Client: This site sets a greasy helix of leucines and isoleucines beside strands and loops carrying acids, lysines and histidines. How does one small binder suit both? The target is a YtkA-like domain-containing protein from Paenibacillus.

Target sequence: MLNSRKLNVLLSLIIAATVSGCSGGKGDNNHMHAESNMSMEPIKVELSWSPLQVAAGQKVVFEALVTQDGQPVDDAKEVLFEVVNKNDKGQKLEFAGESSGDGIYKAEGTMEADGEFTVTSHVTARTQHSMPSKKLVVQP

Starting minibinder, 66 residues: SPLTAAEYFIELQQFIIQNGLMSEEELDAFYREMREIWREYLAAGDDEGLPEPMREILEAVKAAAQ

Predicted complex (target, then binder):
């Protein structure tokens, strides 16, 4: 179910920031970011894993390919793979991704339980955040 | 056709960044809150109820910034 309290808190946070930032409103301010590789293009995150067919007890390598404007992003602030059981939200695994170059971040995990899971890659890079998700079915 | 919740989030994020509406610390807090919302609604791969509230947030932020 939608938690309207959290969404209201989020909206209030954003509105307060917009009111406080009236002097920094619509202008040429987007080049004042702290990072030296300032492109305003959205980052793109492609989530995958290997092997494609996963059984309980198997090792899985999760991978995120992070690009911006077609170029690899090797300086992500965070890459976190979150694996949550679709039918039991209390079954959650988190794996920190490590850079292997060319915009690729990897983490290894073992899927102990079978079932349907949602895998989300939380990527913070270039002052942006992206969190694509895909369904993972783990065979018995 | 309507956008997904993820697509609305991208538009909201880009609007905030392009218009300089948040400092880096404010962006960090915003992303932390979005992660918690995402975890709650997307943990089971079901975000059907999230796109409309995200659209409303985007429109409210655009209005407040004008």
């Amino acid at each position: 179910m939608l938690n309207s309290r959290k969404l209201n808190v989020l909206l209030s946070l954003i509105i307060a920031a917009t009111v406080s930032g009236c002097s920094g409103g619509k202008g040429d301010n987007n080049h004042m970011h702290a990072e030296s590789n300032m492109s305003m293009e959205p980052i793109k995150v492609e989530l995958s894993w290997s092997p494609l067919q996963v059984a309980a007890g198997q090792k899985v390598v999760f991978e995120a390919l992070v690009t911006q404007d077609g170029q690899p992003v090797d300086d992500a602030k965070e890459v976190l793979f979150e694996v949550v059981n679709k039918n039991d939200k209390g079954q959650k695994l988190e794996f920190a991704g490590e850079s292997s170059g060319d915009g690729i971040y990897k983490a290894e995990g073992t899927m102990e339980a079978d079932g349907e899971f949602t895998v989300t890659s939380h990527v913070t890079a270039r002052t942006q955040h992206s969190m694509p998700s895909k369904k993972l079915v783990v065979q018995p | 056709s309507p956008l997904t919740a993820a697509e609305y989030f991208i538009e909201l994020q880009q609007f905030i960044i392009q218009n300089g509406l948040m400092s880096e610390e404010e962006l960090d807090a915003f992303y932390r809150e979005m992660r918690e919302i995402w975890r709650e609604y997307l943990a089971a791969g079901d975000d059907e109820g999230l796109p409309e509230p995200m659209r409303e947030i985007l429109e409210a932020v655009k209005a407040a910034a004008q």

Consultant: It has to bury nonpolar surface while giving buried polar groups a partner. In the starting design, the first helix lies against target Pro42, Gln128, His129 and Met131. The second reaches both the target's strands and its N-terminal helix, and the third rests along that helix. All the structures and outcomes here are computed predictions, judged at the interface, rather than measurements. Each design is compared with the working design, the best so far, and substitutions are always in the binder.

Client: What happens with Gln18 to Asn, Met34 to Leu and Ala65 to Glu?

Consultant: That is a poorer predicted binder, with no reliable placement on the target. Gln18 rests on target Met40, and Met34, in the second helix, touches target Leu10 and Met131. Both replacements are shorter and may lose that reach, but the effects can't be separated, even from that of position 65, which starts without a steady contact.

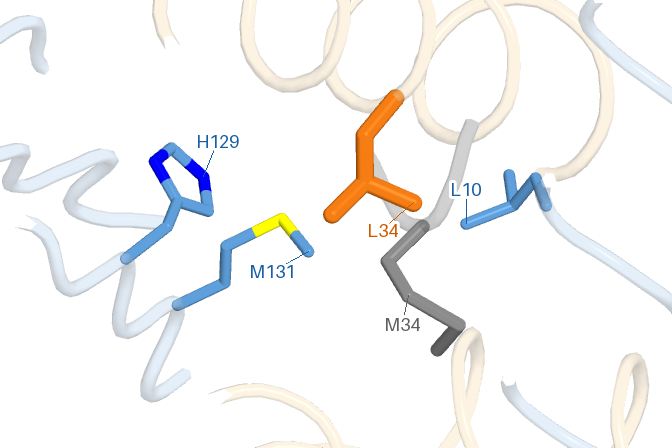
Met34 to Leu near target Leu10, His129 and Met131, with the old side chain gray, the new one orange and target residues blue. The close-ups each come from a single predicted structure, whose polar contacts are dashed; only those that persist from model to model count as bonds in the text.

Client: And Phe9 to Met with Tyr31 to Arg?

Consultant: Again a poorer predicted binder, and its position is uncertain. Phe9 packs against target His129 and Met131, while Tyr31 covers target Thr127 through His129 and hydrogen bonds to the Thr127 backbone. Flexible chains probably replace these flat rings badly, though either substitution could be responsible.

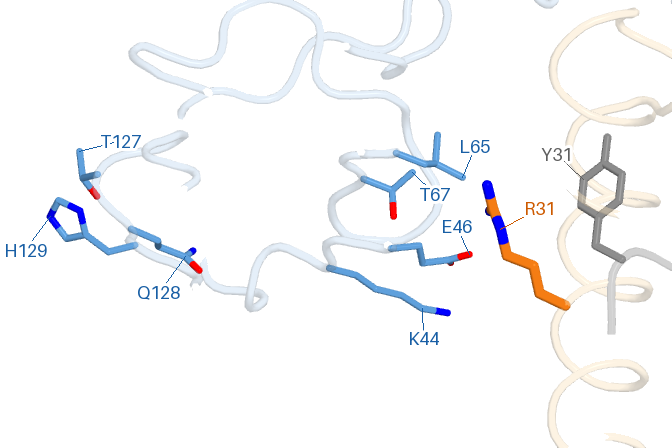
Tyr31 to Arg near target Thr127, Gln128 and His129.

Client: What about Ile57 to Val, in the third helix?

Consultant: Predicted binding is essentially unchanged. Isoleucine packs against target Leu7 and Leu11, whereas valine only grazes them and Ile14. Binder Met34 also loses target Met131. These contacts seem to have some slack, and the starting sequence remains the working design.

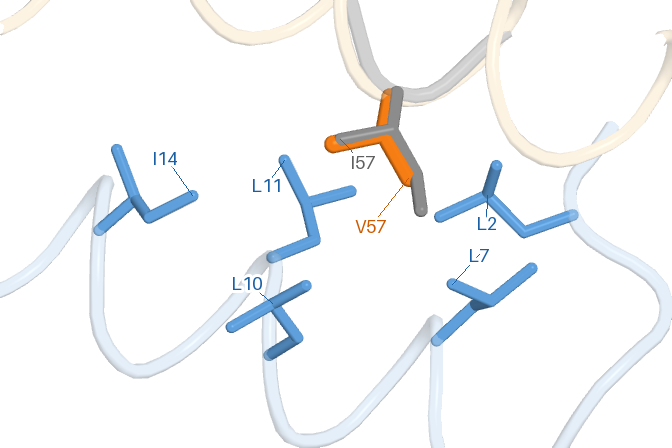
Ile57 to Val beside target Leu7, Leu11 and Ile14.

Client: Tyr41 to Lys and Ala64 to Gln?

Consultant: The pair gives a poorer predicted binder, with no dependable pose. Tyr41 packs on target Met1 and Leu2 and hydrogen bonds to their backbone, and Ala64 brushes target Ile15 and Thr18. Both substitutions put more polar groups near greasy surface, which may be the trouble.

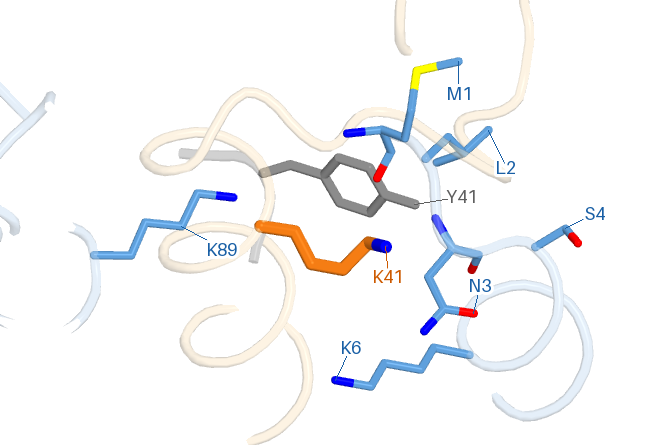
Tyr41 to Lys, overlaid on the earlier pose, near target Met1, Leu2 and Lys6.

Client: How does Arg35 to Asp with Glu56 to His fare?

Consultant: It is a much better predicted binder and becomes the working design. Arg35, in the second helix, forms a salt bridge with target Glu78 and leans on His122. Aspartate gives up the bridge but packs against and hydrogen bonds to both target His122 and His129. A short carboxylate is a natural partner for histidine NH groups. Elsewhere, binder Ala43 gains target Lys89 and Met34 loses target Leu10. Position 56 has no steady contact either way, so Asp35 is the likelier cause, though it isn't isolated here.

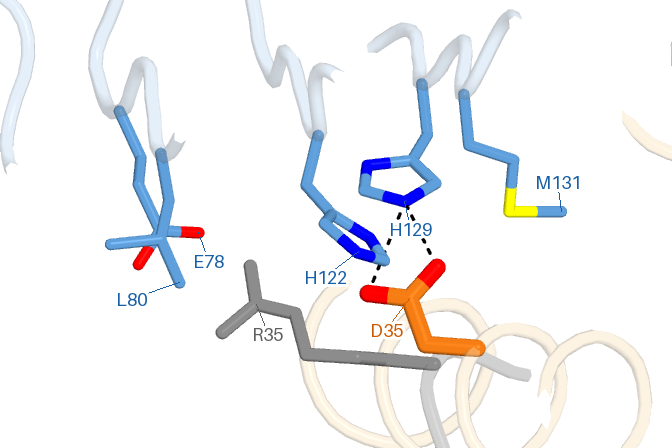
Arg35 to Asp among target Glu78, His122 and His129.

Client: From there, Gln13 to Leu, Glu26 to Asp and Ile37 to Gln?

Consultant: A far poorer predicted binder results, without a trustworthy pose. Gln13 packs on target Gln128 and hydrogen bonds to the His129 backbone, which a leucine side chain cannot do. Ile37 lies against target Lys6, Leu7 and Leu10, a largely nonpolar setting for glutamine. Glu26 only skims target Ala17. The first and last look like the larger mismatches.

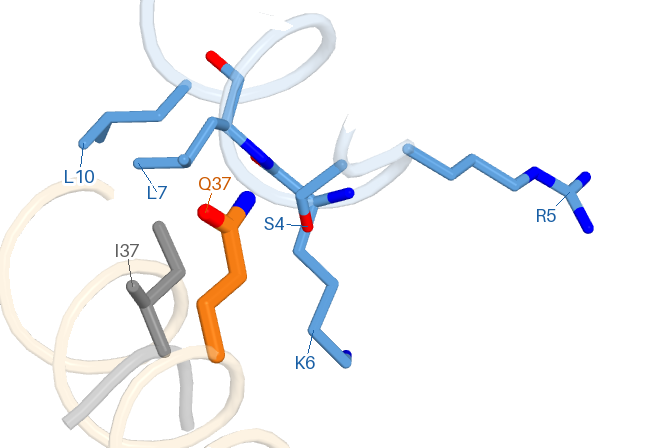
Ile37 to Gln, overlaid on the earlier pose, near target Lys6, Leu7 and Leu10.

Client: Ile10 to Asn alone?

Consultant: This is a better predicted binder, and it is carried forward. Ile10, in the first helix, packs on target Pro42, while asparagine has no steady partner. Binder Leu12, however, gains contact with target Ile14. Perhaps the helix settles differently, but the local contacts don't explain the gain.

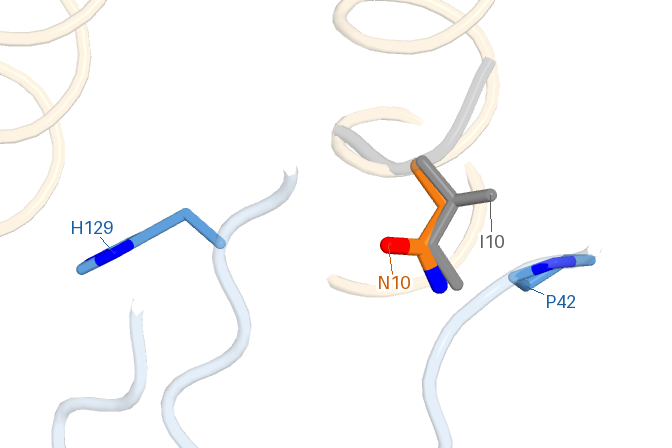
Ile10 to Asn near target Pro42 and His129.

Client: What does Gln18 to Glu do?

Consultant: It makes a poorer predicted binder. In the working design, the Gln18 backbone hydrogen bonds to the backbone of target Asn37. Glutamate packs on target Met40 instead. Losing the bond, or setting a charge against methionine, may account for the drop.

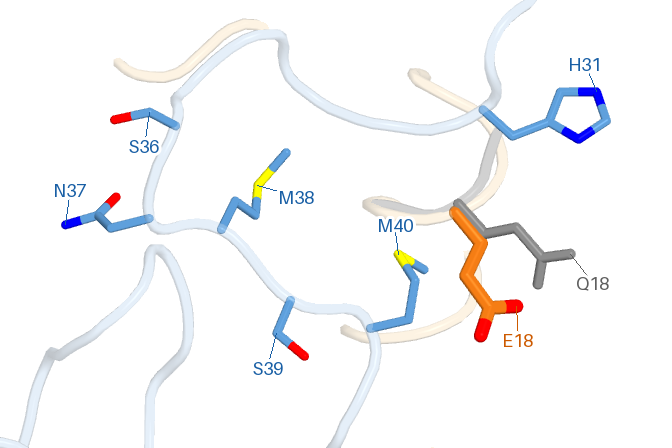
Gln18 to Glu near target Asn37 and Met40.

Client: And Tyr41 to Val?

Consultant: The predicted binder is much poorer. By now Tyr41 only brushes target Leu7, and valine makes no steady contact. So small a loss doesn't explain the result. The ring may support the binder's fold, and valine is also a weak helix former.

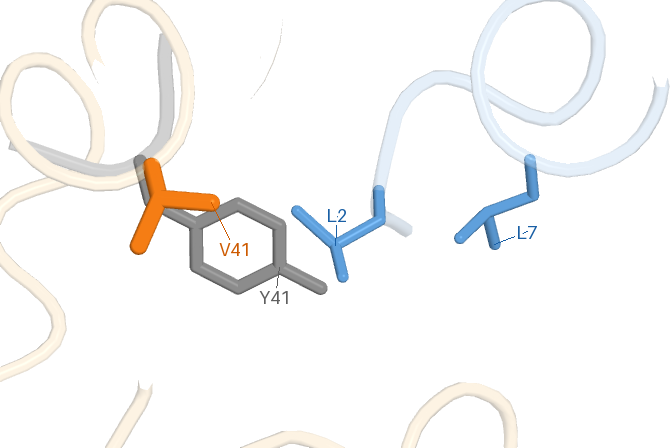
Tyr41 to Val near target Leu2 and Leu7.

Client: Glu26 to Met, Tyr31 to Phe and Ala60 to Pro?

Consultant: Together they give a far poorer predicted binder that can't be placed with confidence. Phenylalanine lacks the hydroxyl Tyr31 offers to the target Thr127 backbone. Proline may distort the third helix where Ala60 skims target Leu11 and Ile15, and position 26 has only a glancing contact to lose. This doesn't establish the hydroxyl's worth on its own.

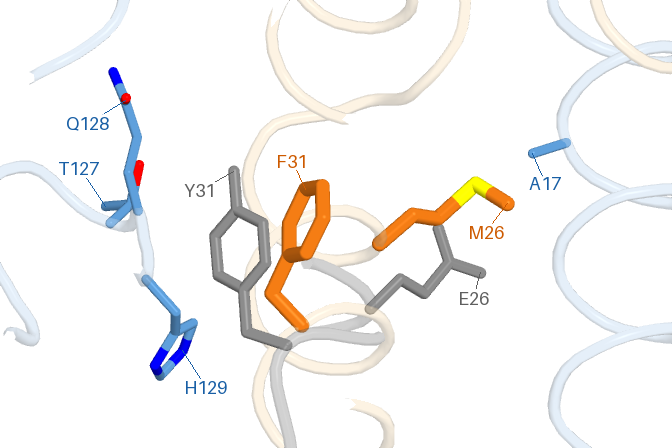
Tyr31 to Phe and Glu26 to Met, with target Ala17, Thr127, Gln128 and His129.

Client: What about Phe30 to Tyr?

Consultant: That yields a much poorer predicted binder, with no clear docking position. Phe30, in the second helix, packs against target Leu10 and Ile14. The only addition is a hydroxyl, which probably finds too little room, or no partner, among those hydrocarbons.

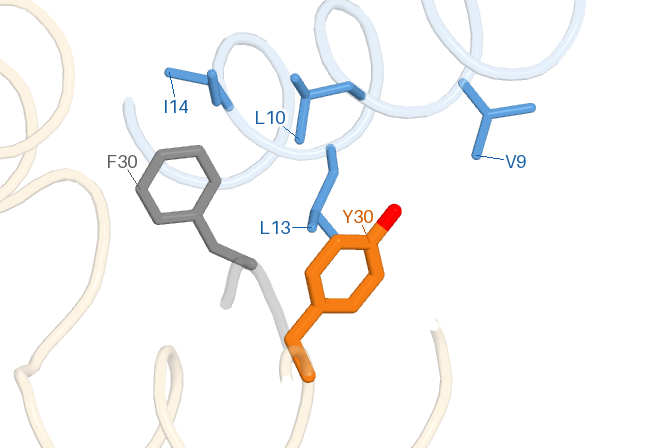
Phe30 to Tyr, overlaid on the earlier pose, beside target Leu10 and Ile14.

Client: His56 to Glu, restoring the original residue?

Consultant: The predicted binder is about as good as before, and the working design keeps histidine. Neither residue steadily touches the target. This supports Asp35 as the source of the earlier paired gain.

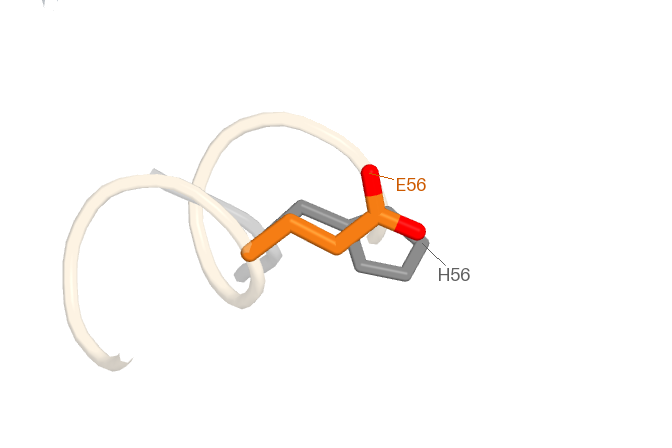
His56 to Glu, with no target residue close enough to show.

Client: Phe9 to Leu?

Consultant: A far poorer predicted binder, with its pose in doubt. Leucine is still hydrophobic, but lacks the broad face that Phe9 presents to target His129 and Met131. Along with the methionine design, this suggests that the ring's shape matters.

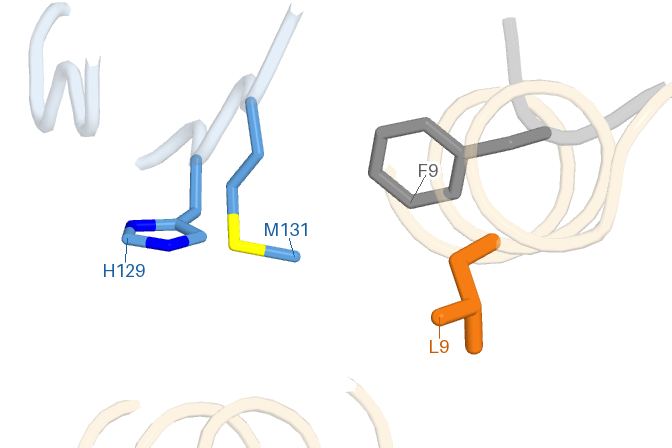
Phe9 to Leu beside target His129 and Met131.

Client: How about Glu33 to Arg with Ala43 to Val?

Consultant: This design is a much poorer predicted binder. Glu33 lightly touches target Val9, Leu10 and Leu13, and arginine holds none of them. Valine packs on target Lys89, which alanine now only grazes. But the binder shifts: its Leu12 and Ile16 lose target Ile14, and its Phe30 loses target Leu10. That lost packing may explain the drop, whichever substitution triggers it.

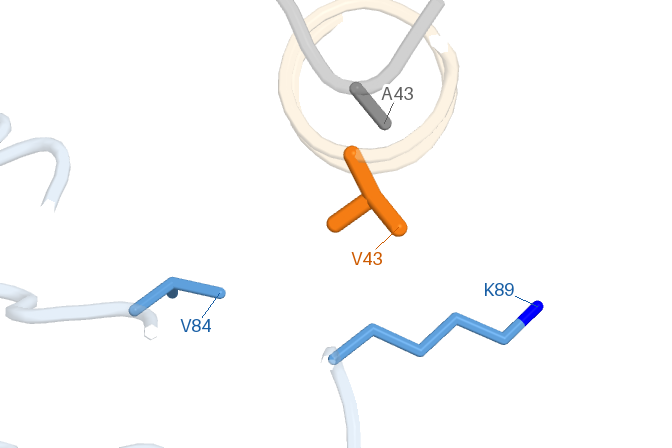
Ala43 to Val near target Val84 and Lys89.

Client: Phe9 to Leu together with Ile17 to Lys?

Consultant: It too is a far poorer predicted binder, lacking a credible pose. Ile17 has only light contact with target Ser36, Thr127 and Gln128. Leu9 alone causes a large drop, so we learn only that lysine doesn't rescue it.

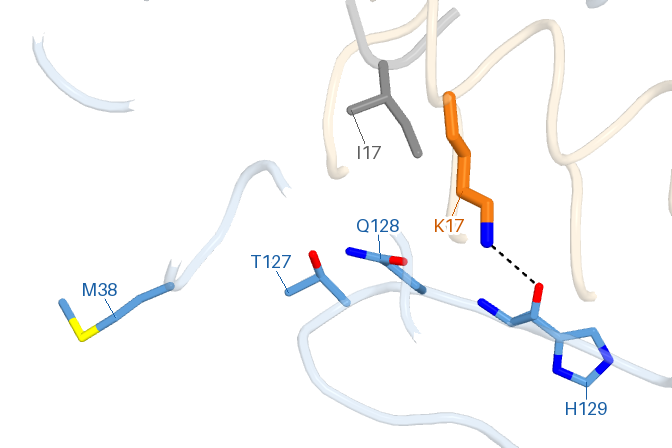
Ile17 to Lys near target Thr127, Gln128 and His129.

Client: Gly49 to Phe, in the third helix?

Consultant: The outcome is a much poorer predicted binder. Neither residue holds on to the target, so the effect looks indirect. Binder Met34 regains target Leu10, but Ile16, Tyr31 and Ile37 lose their packing on target Ile14, Thr127 and Leu7, respectively. The fold may need glycine's small size or backbone freedom.

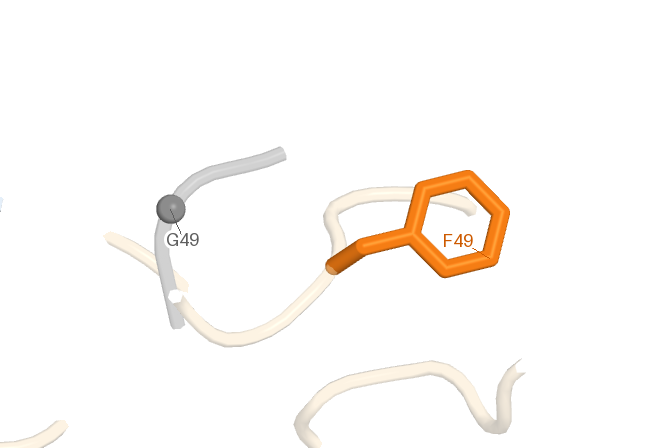
Gly49 to Phe, with the old binder overlaid on the new pose and no target residue close enough to show.

Client: Pro2 to Gly, Ala43 to Val and Pro53 to Arg?

Consultant: These make a better predicted binder, and all enter the working design. Val43 packs against target Val84 and Lys89, plausibly filling space that alanine leaves. Arg53 rests on target Leu2, whereas proline rests on Leu7, and position 2 has no steady contact either way. Binder Leu12 and Phe30 lose target Ile14, and Met22 loses target Ala17. No single substitution can take the credit, especially as Val43 also appears in the much poorer design with Arg33.

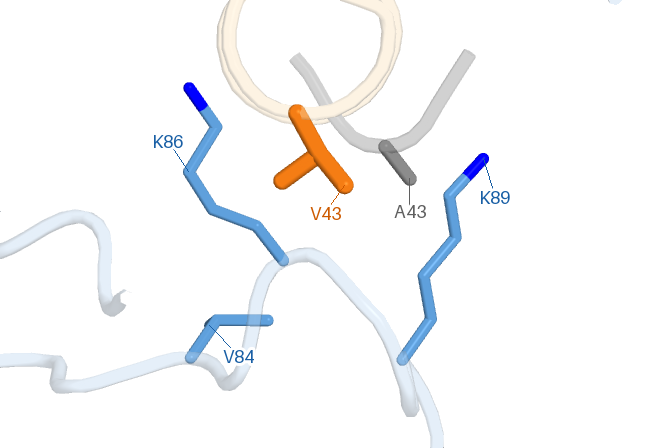
Ala43 to Val among target Val84, Lys86 and Lys89.

Client: Gln14 to Met and Leu27 to Asp?

Consultant: They leave a far poorer predicted binder, with no settled placement. Gln14 packs on target Met40 and hydrogen bonds to its backbone and to target Gln128. Methionine has similar bulk but no amide for those bonds. Leu27 just brushes target Thr127, though a charge there could also disturb the binder.

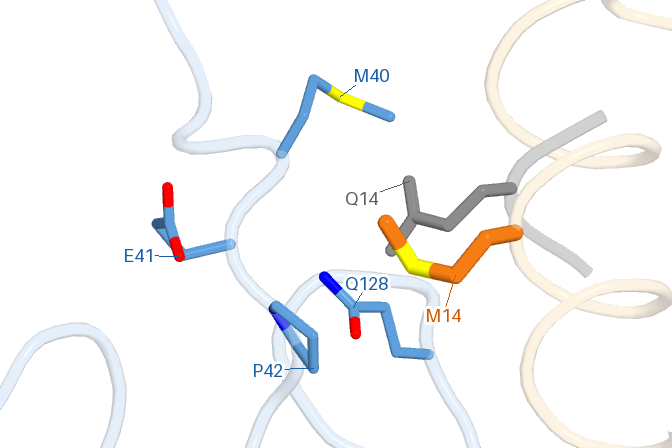
Gln14 to Met, overlaid on the earlier pose, near target Met40 and Gln128.

Client: Asp35 to Asn, Glu40 to Ile and Arg53 to His?

Consultant: That combination is a much poorer predicted binder, and the pose moves. Asn35 keeps the hydrogen bonds and packing with target His122 and His129, but lacks the charge. Ile40 loses glutamate's faint contact with target Met1 through Asn3, and His53 packs on target Leu7 instead of Leu2. The charge may matter, but the other substitutions prevent a firm conclusion.

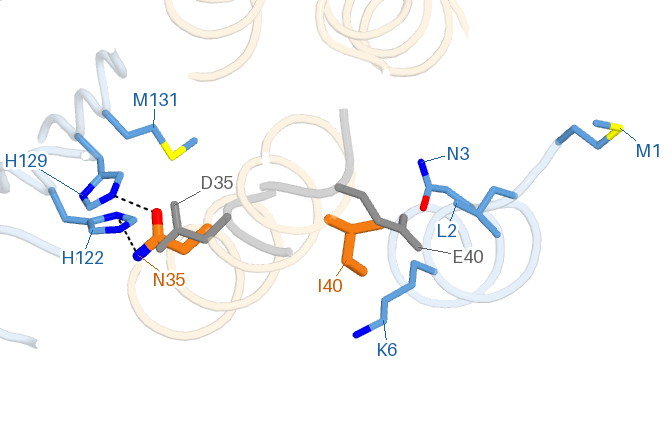
Asp35 to Asn and Glu40 to Ile, with target Met1, Leu2, Asn3, His122 and His129.

Client: Which design is best overall?

Consultant: The one carrying Gly2, Asn10, Asp35, Val43, Arg53 and His56. It is a much better predicted binder than the start, with a confidently modelled interface.

Final sequence: SGLTAAEYFNELQQFIIQNGLMSEEELDAFYREMDEIWREYLVAGDDEGLPERMRHILEAVKAAAQ

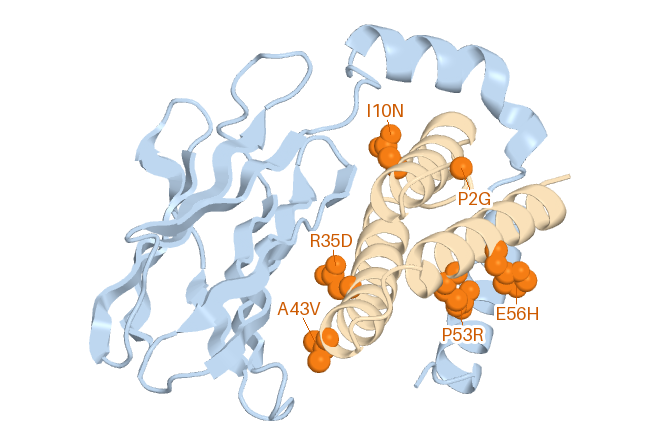
The final complex, with the target pale blue, the binder pale orange and side chains that differ from the start as orange spheres.

Client: So what does this target want from a binder?

Consultant: The predictions favor a short acid at binder position 35, facing target His122 and His129, and phenylalanine at 9, against target His129 and Met131. They also favor keeping side chains that hydrogen bond to the target's backbone: Gln13, Gln14, Tyr31 and Trp38. That evidence is weaker, since Trp38 is never varied and the others change only in groups.

Along the target's greasy helix, they favor nonpolar packing, with Phe30 on Leu10, and Met22 and Val61 on Ile14. In the best model, binder Ile37 and Arg53 cover target Leu2, and Val43 meets target Val84 and Lys89. Salt bridges complete it: binder Glu24 and Asp28 to target Lys77, Arg32 to Glu78, Glu36 to Lys6, and Arg39 to Glu82.

Positions 56 and 57 tolerate the substitutions tried. The predictions argue against leucine at 9, glutamate at 18, a hydroxyl on the ring at 30, valine at 41 and a bulky ring at 49, even though the last two positions have little or no contact with the target.